Substitutions in a minibinder against a Brenneria immunity protein

The target was a contact-dependent growth inhibition system immunity protein from Brenneria.

Target sequence: MFSRLIPLWAKSNKQKYSSVKTLIGVFFGPDYDIFGQDINEIMINYTSTVNDASRAILRDQLNALLDIQDDAELDSIMSELAENQFRPEPWGETWRSYLSKIKNYLV

Starting binder sequence: MPRTPEELADDAERLAILLAFALRRKGFPPERIERLVRRYMATVRELMELDPERAEEFYEEFRRMFAFVLR

Modelled complex:
């Protein structure tokens, strides 16, 4: 209940982007192979598992991240959200290309 | 290297979310659920040594999760 009263200026990146943090930590975490071997398979499983409201919330957070023009700022935020557990480069992506790709599954 | 309480709690939260998602999936392999449960419980036991209040919260969440599934 008290978290619903926190002013926007007090929200951390983990609070602002909580759905993105969950996606990366769970679906692209150490157990990612449960859901697939590449981004396509993982995102198909994600979208079949969550409801429309959850997908919309994730889409809004992805849009907010993609609106950040400064690549260094985006990298800093995404590194915080991923907590050193995930990097896009081994998947053949940048943070921007990864987020853009994920967003395309959320129509 | 020994994990910090924050690292343990983050891992437990990840495993709990993963379990919740896996348990909602029809036909998810029971062997993998068992393995995830063992990992979750090991993590929570380790956290109990460092931050018992937090570990108890994870233990209660686990009970609720499986009470729901077990009918």
């Amino acid at each position: 209940m008290f978290s619903r009263l926190i002013p926007l200026w007090a929200k951390s990146n983990k609070q602002k982007y909580s759905s993105v943090k969950t996606l990366i930590g769970v679906f692209f975490g150490p157990d990612y192979d449960i859901f697939g071997q590449d981004i396509n398979e993982i995102m198909i499983n994600y979208t079949s598992t969550v409801n429309d409201a959850s997908r919309a919330i994730l889409r809004d957070q992805l849009n907010a991240l993609l609106d950040i023009q400064d690549d260094a700022e985006l990298d800093s935020i995404m590194s915080e959200l991923a907590e050193n557990q995930f990097r896009p480069e081994p998947w053949g992506e940048t943070w921007r290309s990864y987020l853009s790709k994920i967003k395309n599954y959320l129509v | 290297m020994p994990r910090t309480p924050e690292e343990l709690a983050d891992d437990a939260e990840r495993l709990a979310i993963l379990l919740a998602f896996a348990l909602r999936r029809k036909g998810f392999p029971p062997e993998r659920i068992e393995r995830l449960v063992r990992r979750y419980m090991a993590t929570v036991r380790e956290l109990m040594e460092l931050d018992p209040e937090r570990a108890e919260e994870f233990y209660e969440e686990f009970r609720r999760m499986f009470a729901f599934v077990l009918r």

All structures and binding outcomes described here were computed, not measured.

The first trial changed the binder by Asp10→His + Arg25→Thr, which basically left predicted binding where it was. In the first helix, Asp10 had sat near the target's like-charged Glu83, whereas histidine made no lasting contact. Loop residue 25 went from grazing target Ile34 and Asn45 to grazing Asn45 and Thr49. Packing grew elsewhere, but binder Arg32 lost its salt bridge to target Asp33. The starting design remained the incumbent, the best design so far and the basis for the next trial.

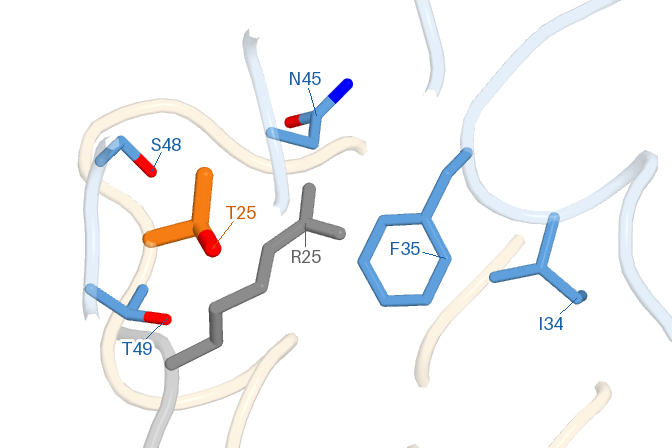
Arg25→Thr near target Ile34, Asn45 and Thr49, with the old side chain gray, the new one orange and target residues blue. Only one of the repeated predictions is pictured each time, with dashes for its possible hydrogen bonds; the discussion ignores those that don't recur across predictions.

All told, the Arg24→Trp variant was predicted to bind about as well as the incumbent, and was not kept. Arg24, in the first helix, had only brushed target Thr49, and tryptophan found no steady partner, so its large ring apparently added little.

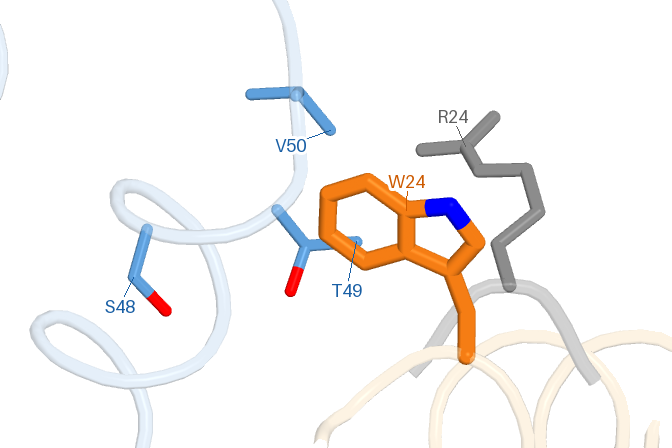
Arg24→Trp beside target Ser48, Thr49 and Val50.

Arg14→Lys + Phe21→Tyr made the binder stick about as tightly as before in the model, and the incumbent stood. In the first helix, Arg14 had rested on target Gly25 and Val26, and Phe21 had skimmed Thr49. Both substitutions were conservative, but the variant could not be placed reliably, leaving its contacts unknown.

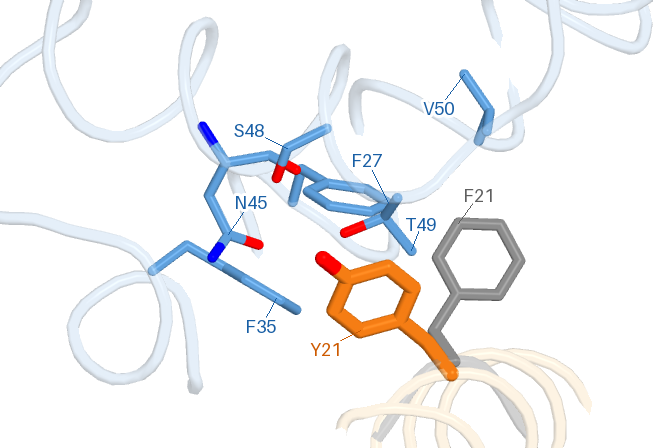
Phe21→Tyr, overlaid on the earlier design's pose, near target Phe27, Thr49 and Val50.

Arg32→Lys, in the second helix, was predicted to favor complex formation. Arginine had formed a salt bridge with target Asp33; lysine instead lay against Ile34 and hydrogen-bonded to its backbone. Binder Leu18 also gained packing on target Phe27, Phe21 on Tyr46, and Arg25 gained a hydrogen bond to Asn45. The slimmer side chain may have let the whole face settle more closely. This variant became the incumbent.

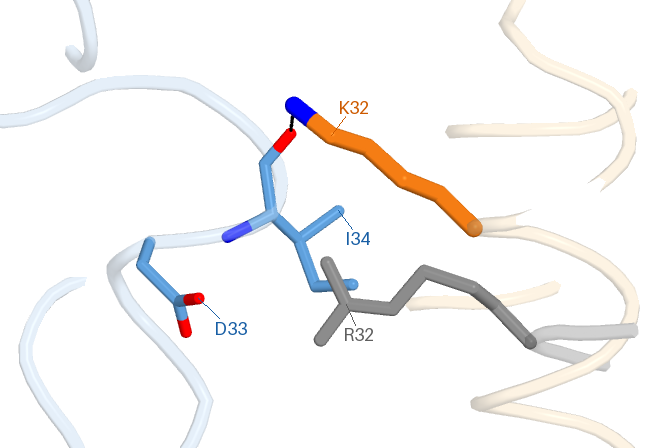
Arg32→Lys beside target Asp33 and Ile34.

According to the structural model, Ile17→Asn + Phe21→Met greatly decreased binding. Ile17, in the first helix, had packed against target Val26 and Phe27, and Phe21 now lay among Phe27, Tyr46, Thr49 and Val50. No dependable pose emerged. A polar amide and the loss of an aromatic ring could each have harmed this hydrophobic patch, and the pair was discarded.

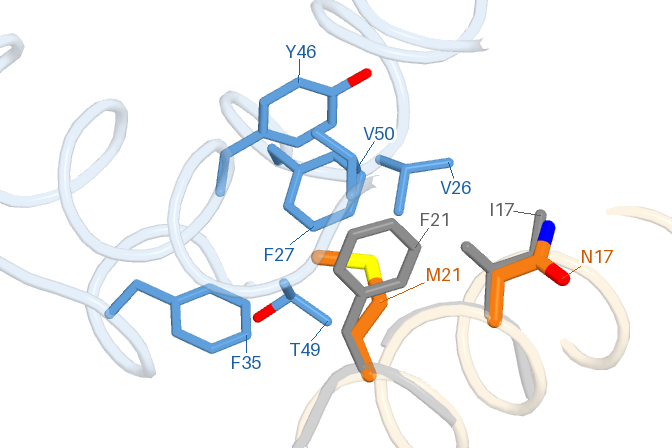
Ile17→Asn + Phe21→Met, overlaid on the earlier design's pose, near target Val26, Phe27 and Tyr46.

Phe21→Trp was expected to bind less well than the incumbent. Its placement was uncertain, but the larger indole may have fitted poorly among target Phe27, Tyr46, Thr49 and Val50. Phenylalanine stayed.

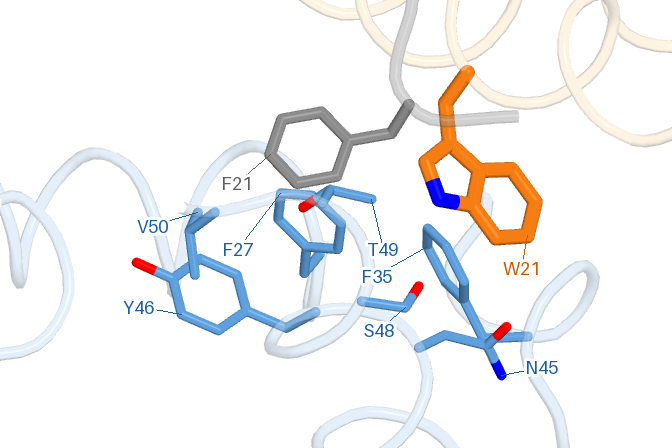
Phe21→Trp near target Phe27, Tyr46, Thr49 and Val50.

Leu15→Thr pushed predicted binding downward and was dropped. Leucine had made only glancing contact with target Asp31, and the variant had no reliable pose, so contacts did not explain the loss. Threonine's lower helix propensity may have unsettled the first helix.

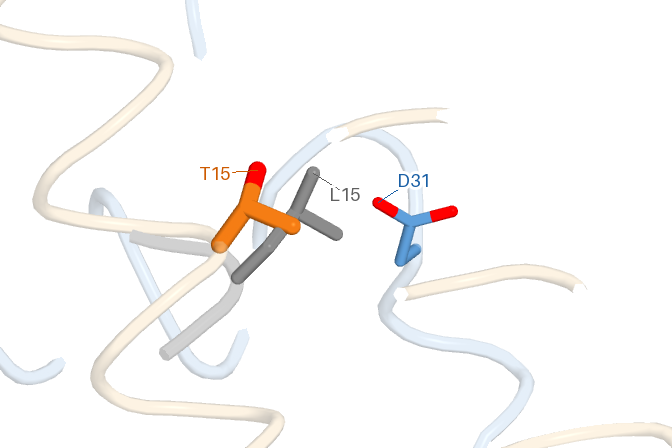
Leu15→Thr beside target Asp31.

The Ile17→Ser variant was predicted to bind far more weakly and was rejected. Its position on the target was unresolved, but small, polar serine could hardly have covered target Val26 and Phe27 as isoleucine did. Together with the asparagine trial, this suggested a need for hydrophobic bulk here.

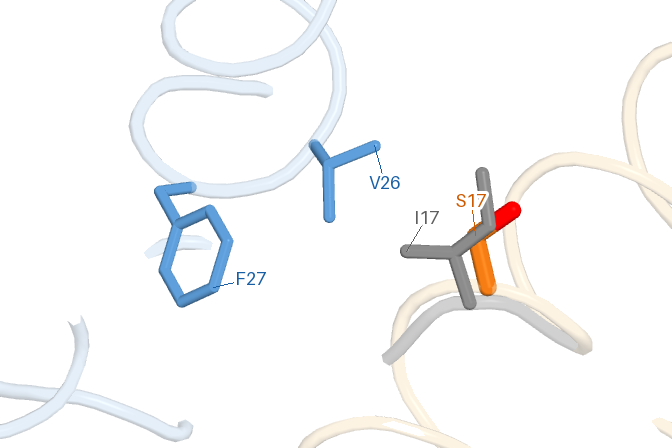
Ile17→Ser facing target Val26 and Phe27.

Put simply, Arg14→Glu + Lys32→Arg made the modelled binder stick far less tightly, and neither substitution was retained. In the incumbent, Arg14 packed on target Val26 and Pro30 and formed a salt bridge with Asp31. No trustworthy pose resulted, but glutamate could have repelled Asp31, while the second substitution undid the earlier gain at position 32.

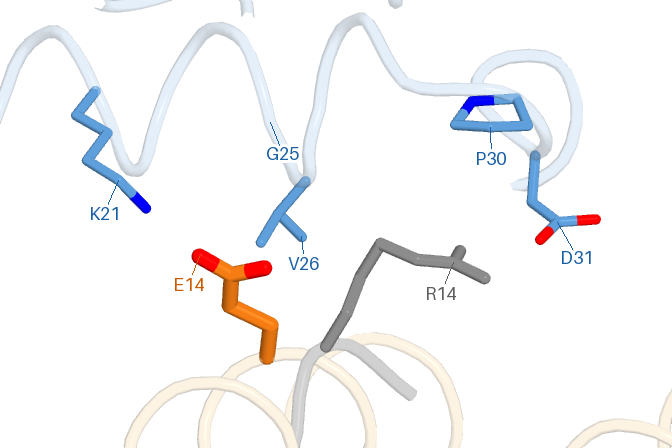
Arg14→Glu near target Val26, Pro30 and Asp31.

Arg35→Tyr + Leu36→Ala was predicted to strongly disfavor complex formation. Both second-helix residues had leaned on target Ile34, and Arg35 had also formed salt bridges with Asp31 and Asp33. The variant could not be docked with confidence. Tyrosine's rigid bulk may have fitted badly, though the two effects were inseparable. The incumbent was unchanged.

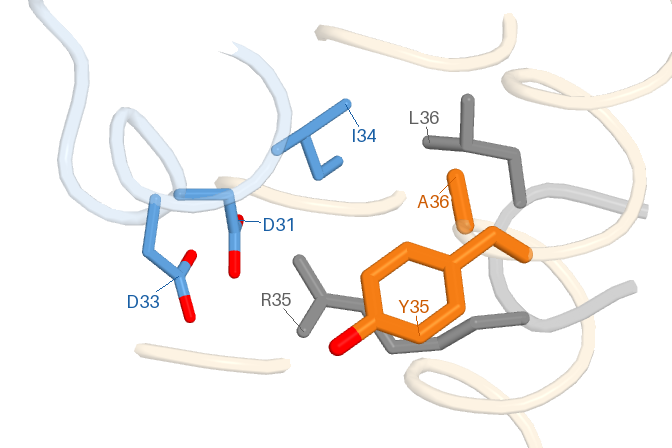
Arg35→Tyr + Leu36→Ala near target Asp31, Asp33 and Ile34.

In the model, Lys32→Ala + Leu36→Ile decreased binding, and the pair was set aside. Both original residues had contacted target Ile34. The new arrangement was uncertain, but alanine could not supply lysine's side-chain hydrogen bond, and isoleucine's branching may have altered the packing.

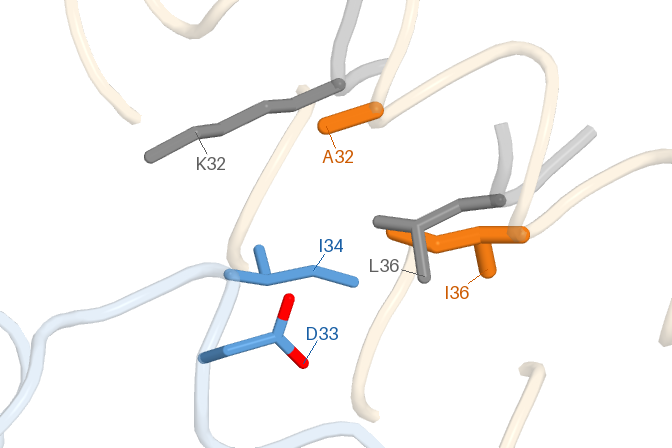
Lys32→Ala + Leu36→Ile near target Asp33 and Ile34.

Lys32→Ile ranked far below the incumbent in predicted binding and was discarded. It too lacked a credible pose. Hydrophobicity alone seemed insufficient beside target Ile34, where lysine had offered both a flexible stem for packing and a polar tip for the backbone.

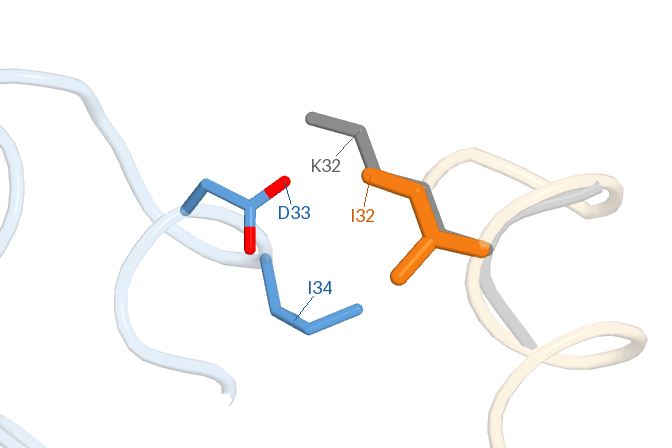
Lys32→Ile, overlaid on the earlier design's pose, beside target Asp33 and Ile34.

Leu18→Glu drove predicted binding sharply downward, so leucine stayed. From the first helix, it had packed against target Val26, Phe27, Asp31 and Phe35. The variant's pose was unresolved, but burying a carboxylate among nonpolar groups, next to an aspartate, would probably be costly.

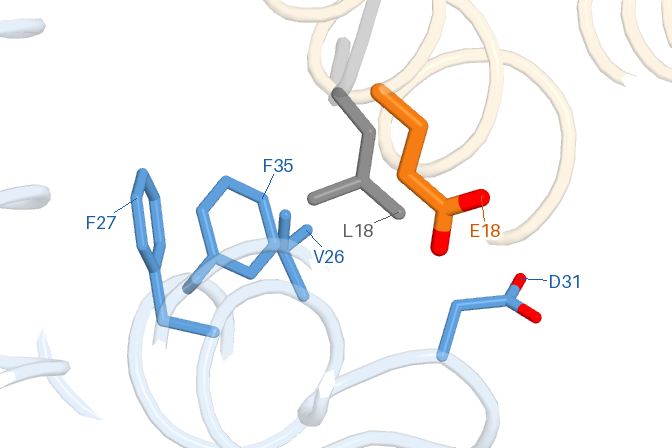
Leu18→Glu near target Val26, Phe27, Asp31 and Phe35.

All told, the Asp11→Arg variant was predicted to bind much more strongly. Aspartate, in the first helix, had lacked a steady partner, whereas arginine formed a salt bridge with target Asp31. Binder Arg14 gave up Asp31 and Pro30 and hydrogen-bonded to target Gln85, Leu15 settled onto Asp31, and Lys32 lost its backbone hydrogen bond. Reversing the charge near this acidic loop probably accounted for the gain. The variant became the incumbent, carrying both Arg11 and Lys32.

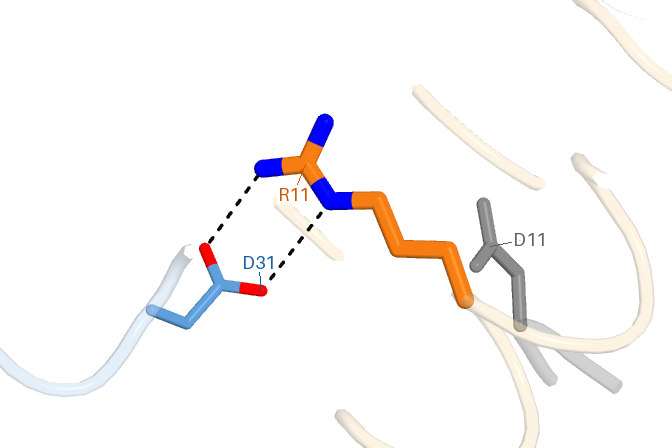
Asp11→Arg beside target Asp31.

Leu18→Lys made the binder stick less tightly in the model and was not adopted. Lysine hydrogen-bonded to the backbone of target Val26 and Pro30 and still touched Val26 and Phe35, but both it and binder Ile17 lost contact with Phe27. The new polar bonds apparently did not repay the lost packing. Neither charge had suited this position.

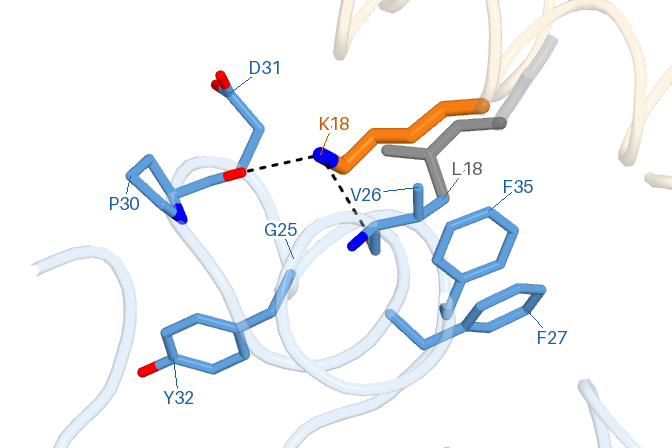
Leu18→Lys near target Val26, Phe27, Pro30 and Phe35.

Arg35→Leu + Leu36→Ala was predicted to strongly favor complex formation. Position 35 lost its salt bridge to target Asp33, but both new residues still packed on Ile34. Binder Arg24 gained a hydrogen bond to the backbone of target Thr49 and Arg25 one to Ser48, while Phe28 lost Ile34 and gained Asn45. Smaller side chains may have allowed a better seating. Ala36 had also appeared with Tyr35, but before Arg11 was present, so neither substitution could be credited alone. Both entered the incumbent.

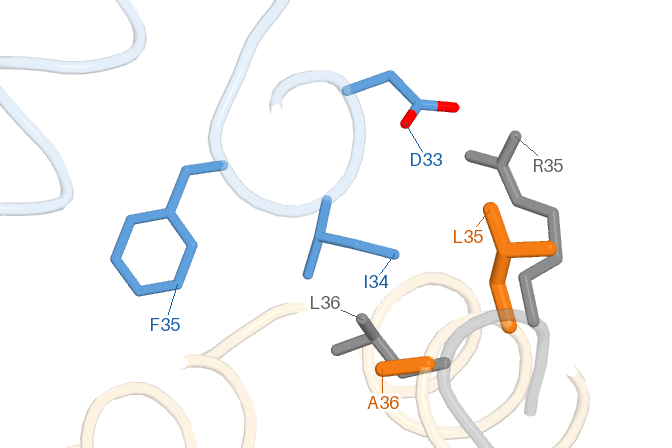
Arg35→Leu + Leu36→Ala near target Asp33, Ile34 and Phe35.

According to the structural model, Arg14→Leu decreased binding, and arginine was kept. It had packed on target Val26 and Gln85 and hydrogen-bonded to the latter; leucine merely grazed Gly25 and Val26. Binder Ile17 and Leu18 also lost contact with target Phe27, suggesting that a long, polar-tipped side chain helped hold the first helix in place.

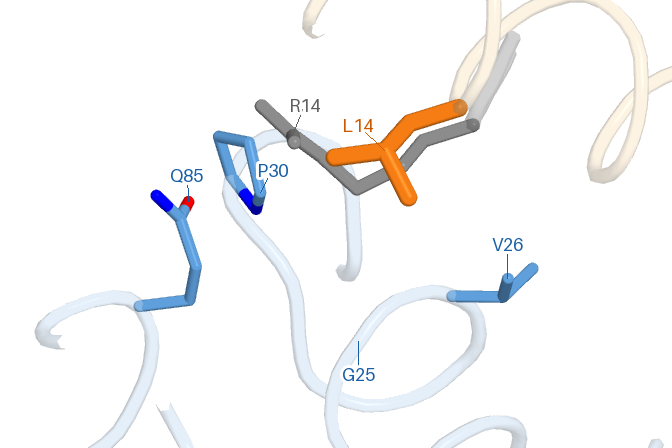
Arg14→Leu near target Gly25, Val26 and Gln85.

Asp10→Arg came out about level with the incumbent in predicted binding and was not carried forward. Aspartate had no steady contact by this stage. Arginine formed a salt bridge with target Glu83 but also approached the positively charged Lys21, and the two effects may have cancelled.

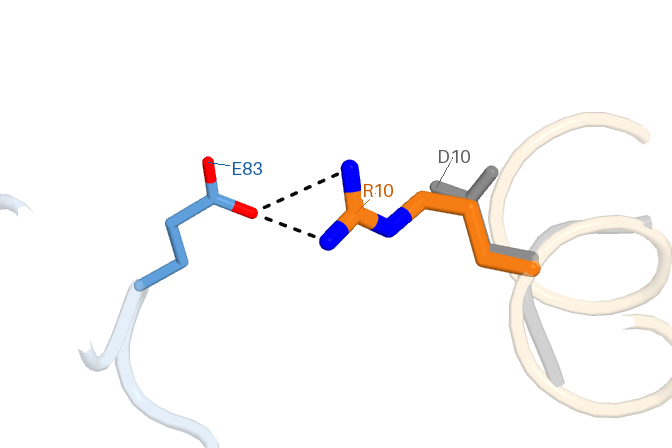
Asp10→Arg beside target Glu83.

The best design overall carried Asp11→Arg + Arg32→Lys + Arg35→Leu + Leu36→Ala. It had a confidently modelled interface and was predicted to bind far better than the starting design.

Final binder sequence: MPRTPEELADRAERLAILLAFALRRKGFPPEKIELAVRRYMATVRELMELDPERAEEFYEEFRRMFAFVLR

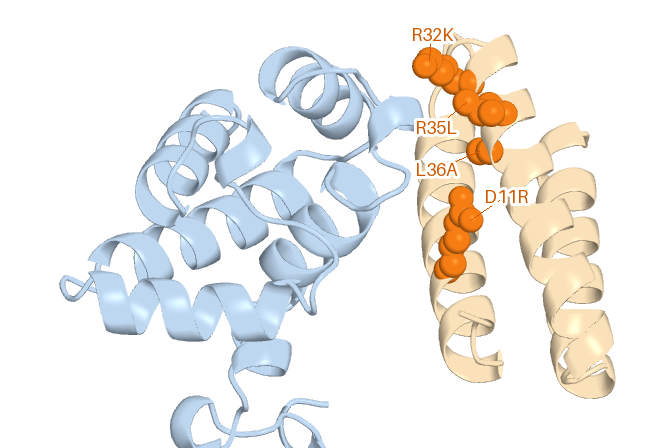
The final complex, with the target pale blue, the binder pale orange and the side chains that differ from the start as orange spheres.

For this target, the predictions favor a hydrophobic center, with binder Ile17, Leu18 and Phe21 covering target Val26, Phe27, Phe35, Tyr46 and Val50. Around it, they favor positive charge facing target Asp31 and Asp33, supplied by binder Arg11 and Arg39, and long hydrogen-bonding side chains, with Arg14 reaching target Gln85, and Arg24 and Arg25 reaching Asn45, Ser48 and Thr49. Target Ile34 appears best met by binder Lys32 and the compact nonpolar pair Leu35 and Ala36. The predictions argue against polar residues at binder position 17, charges at 18, tryptophan at 21, threonine at 15, leucine at 14, isoleucine at 32 and acidic side chains near target Asp31. An added salt bridge is no guarantee of better predicted binding, especially when another like charge lies close by.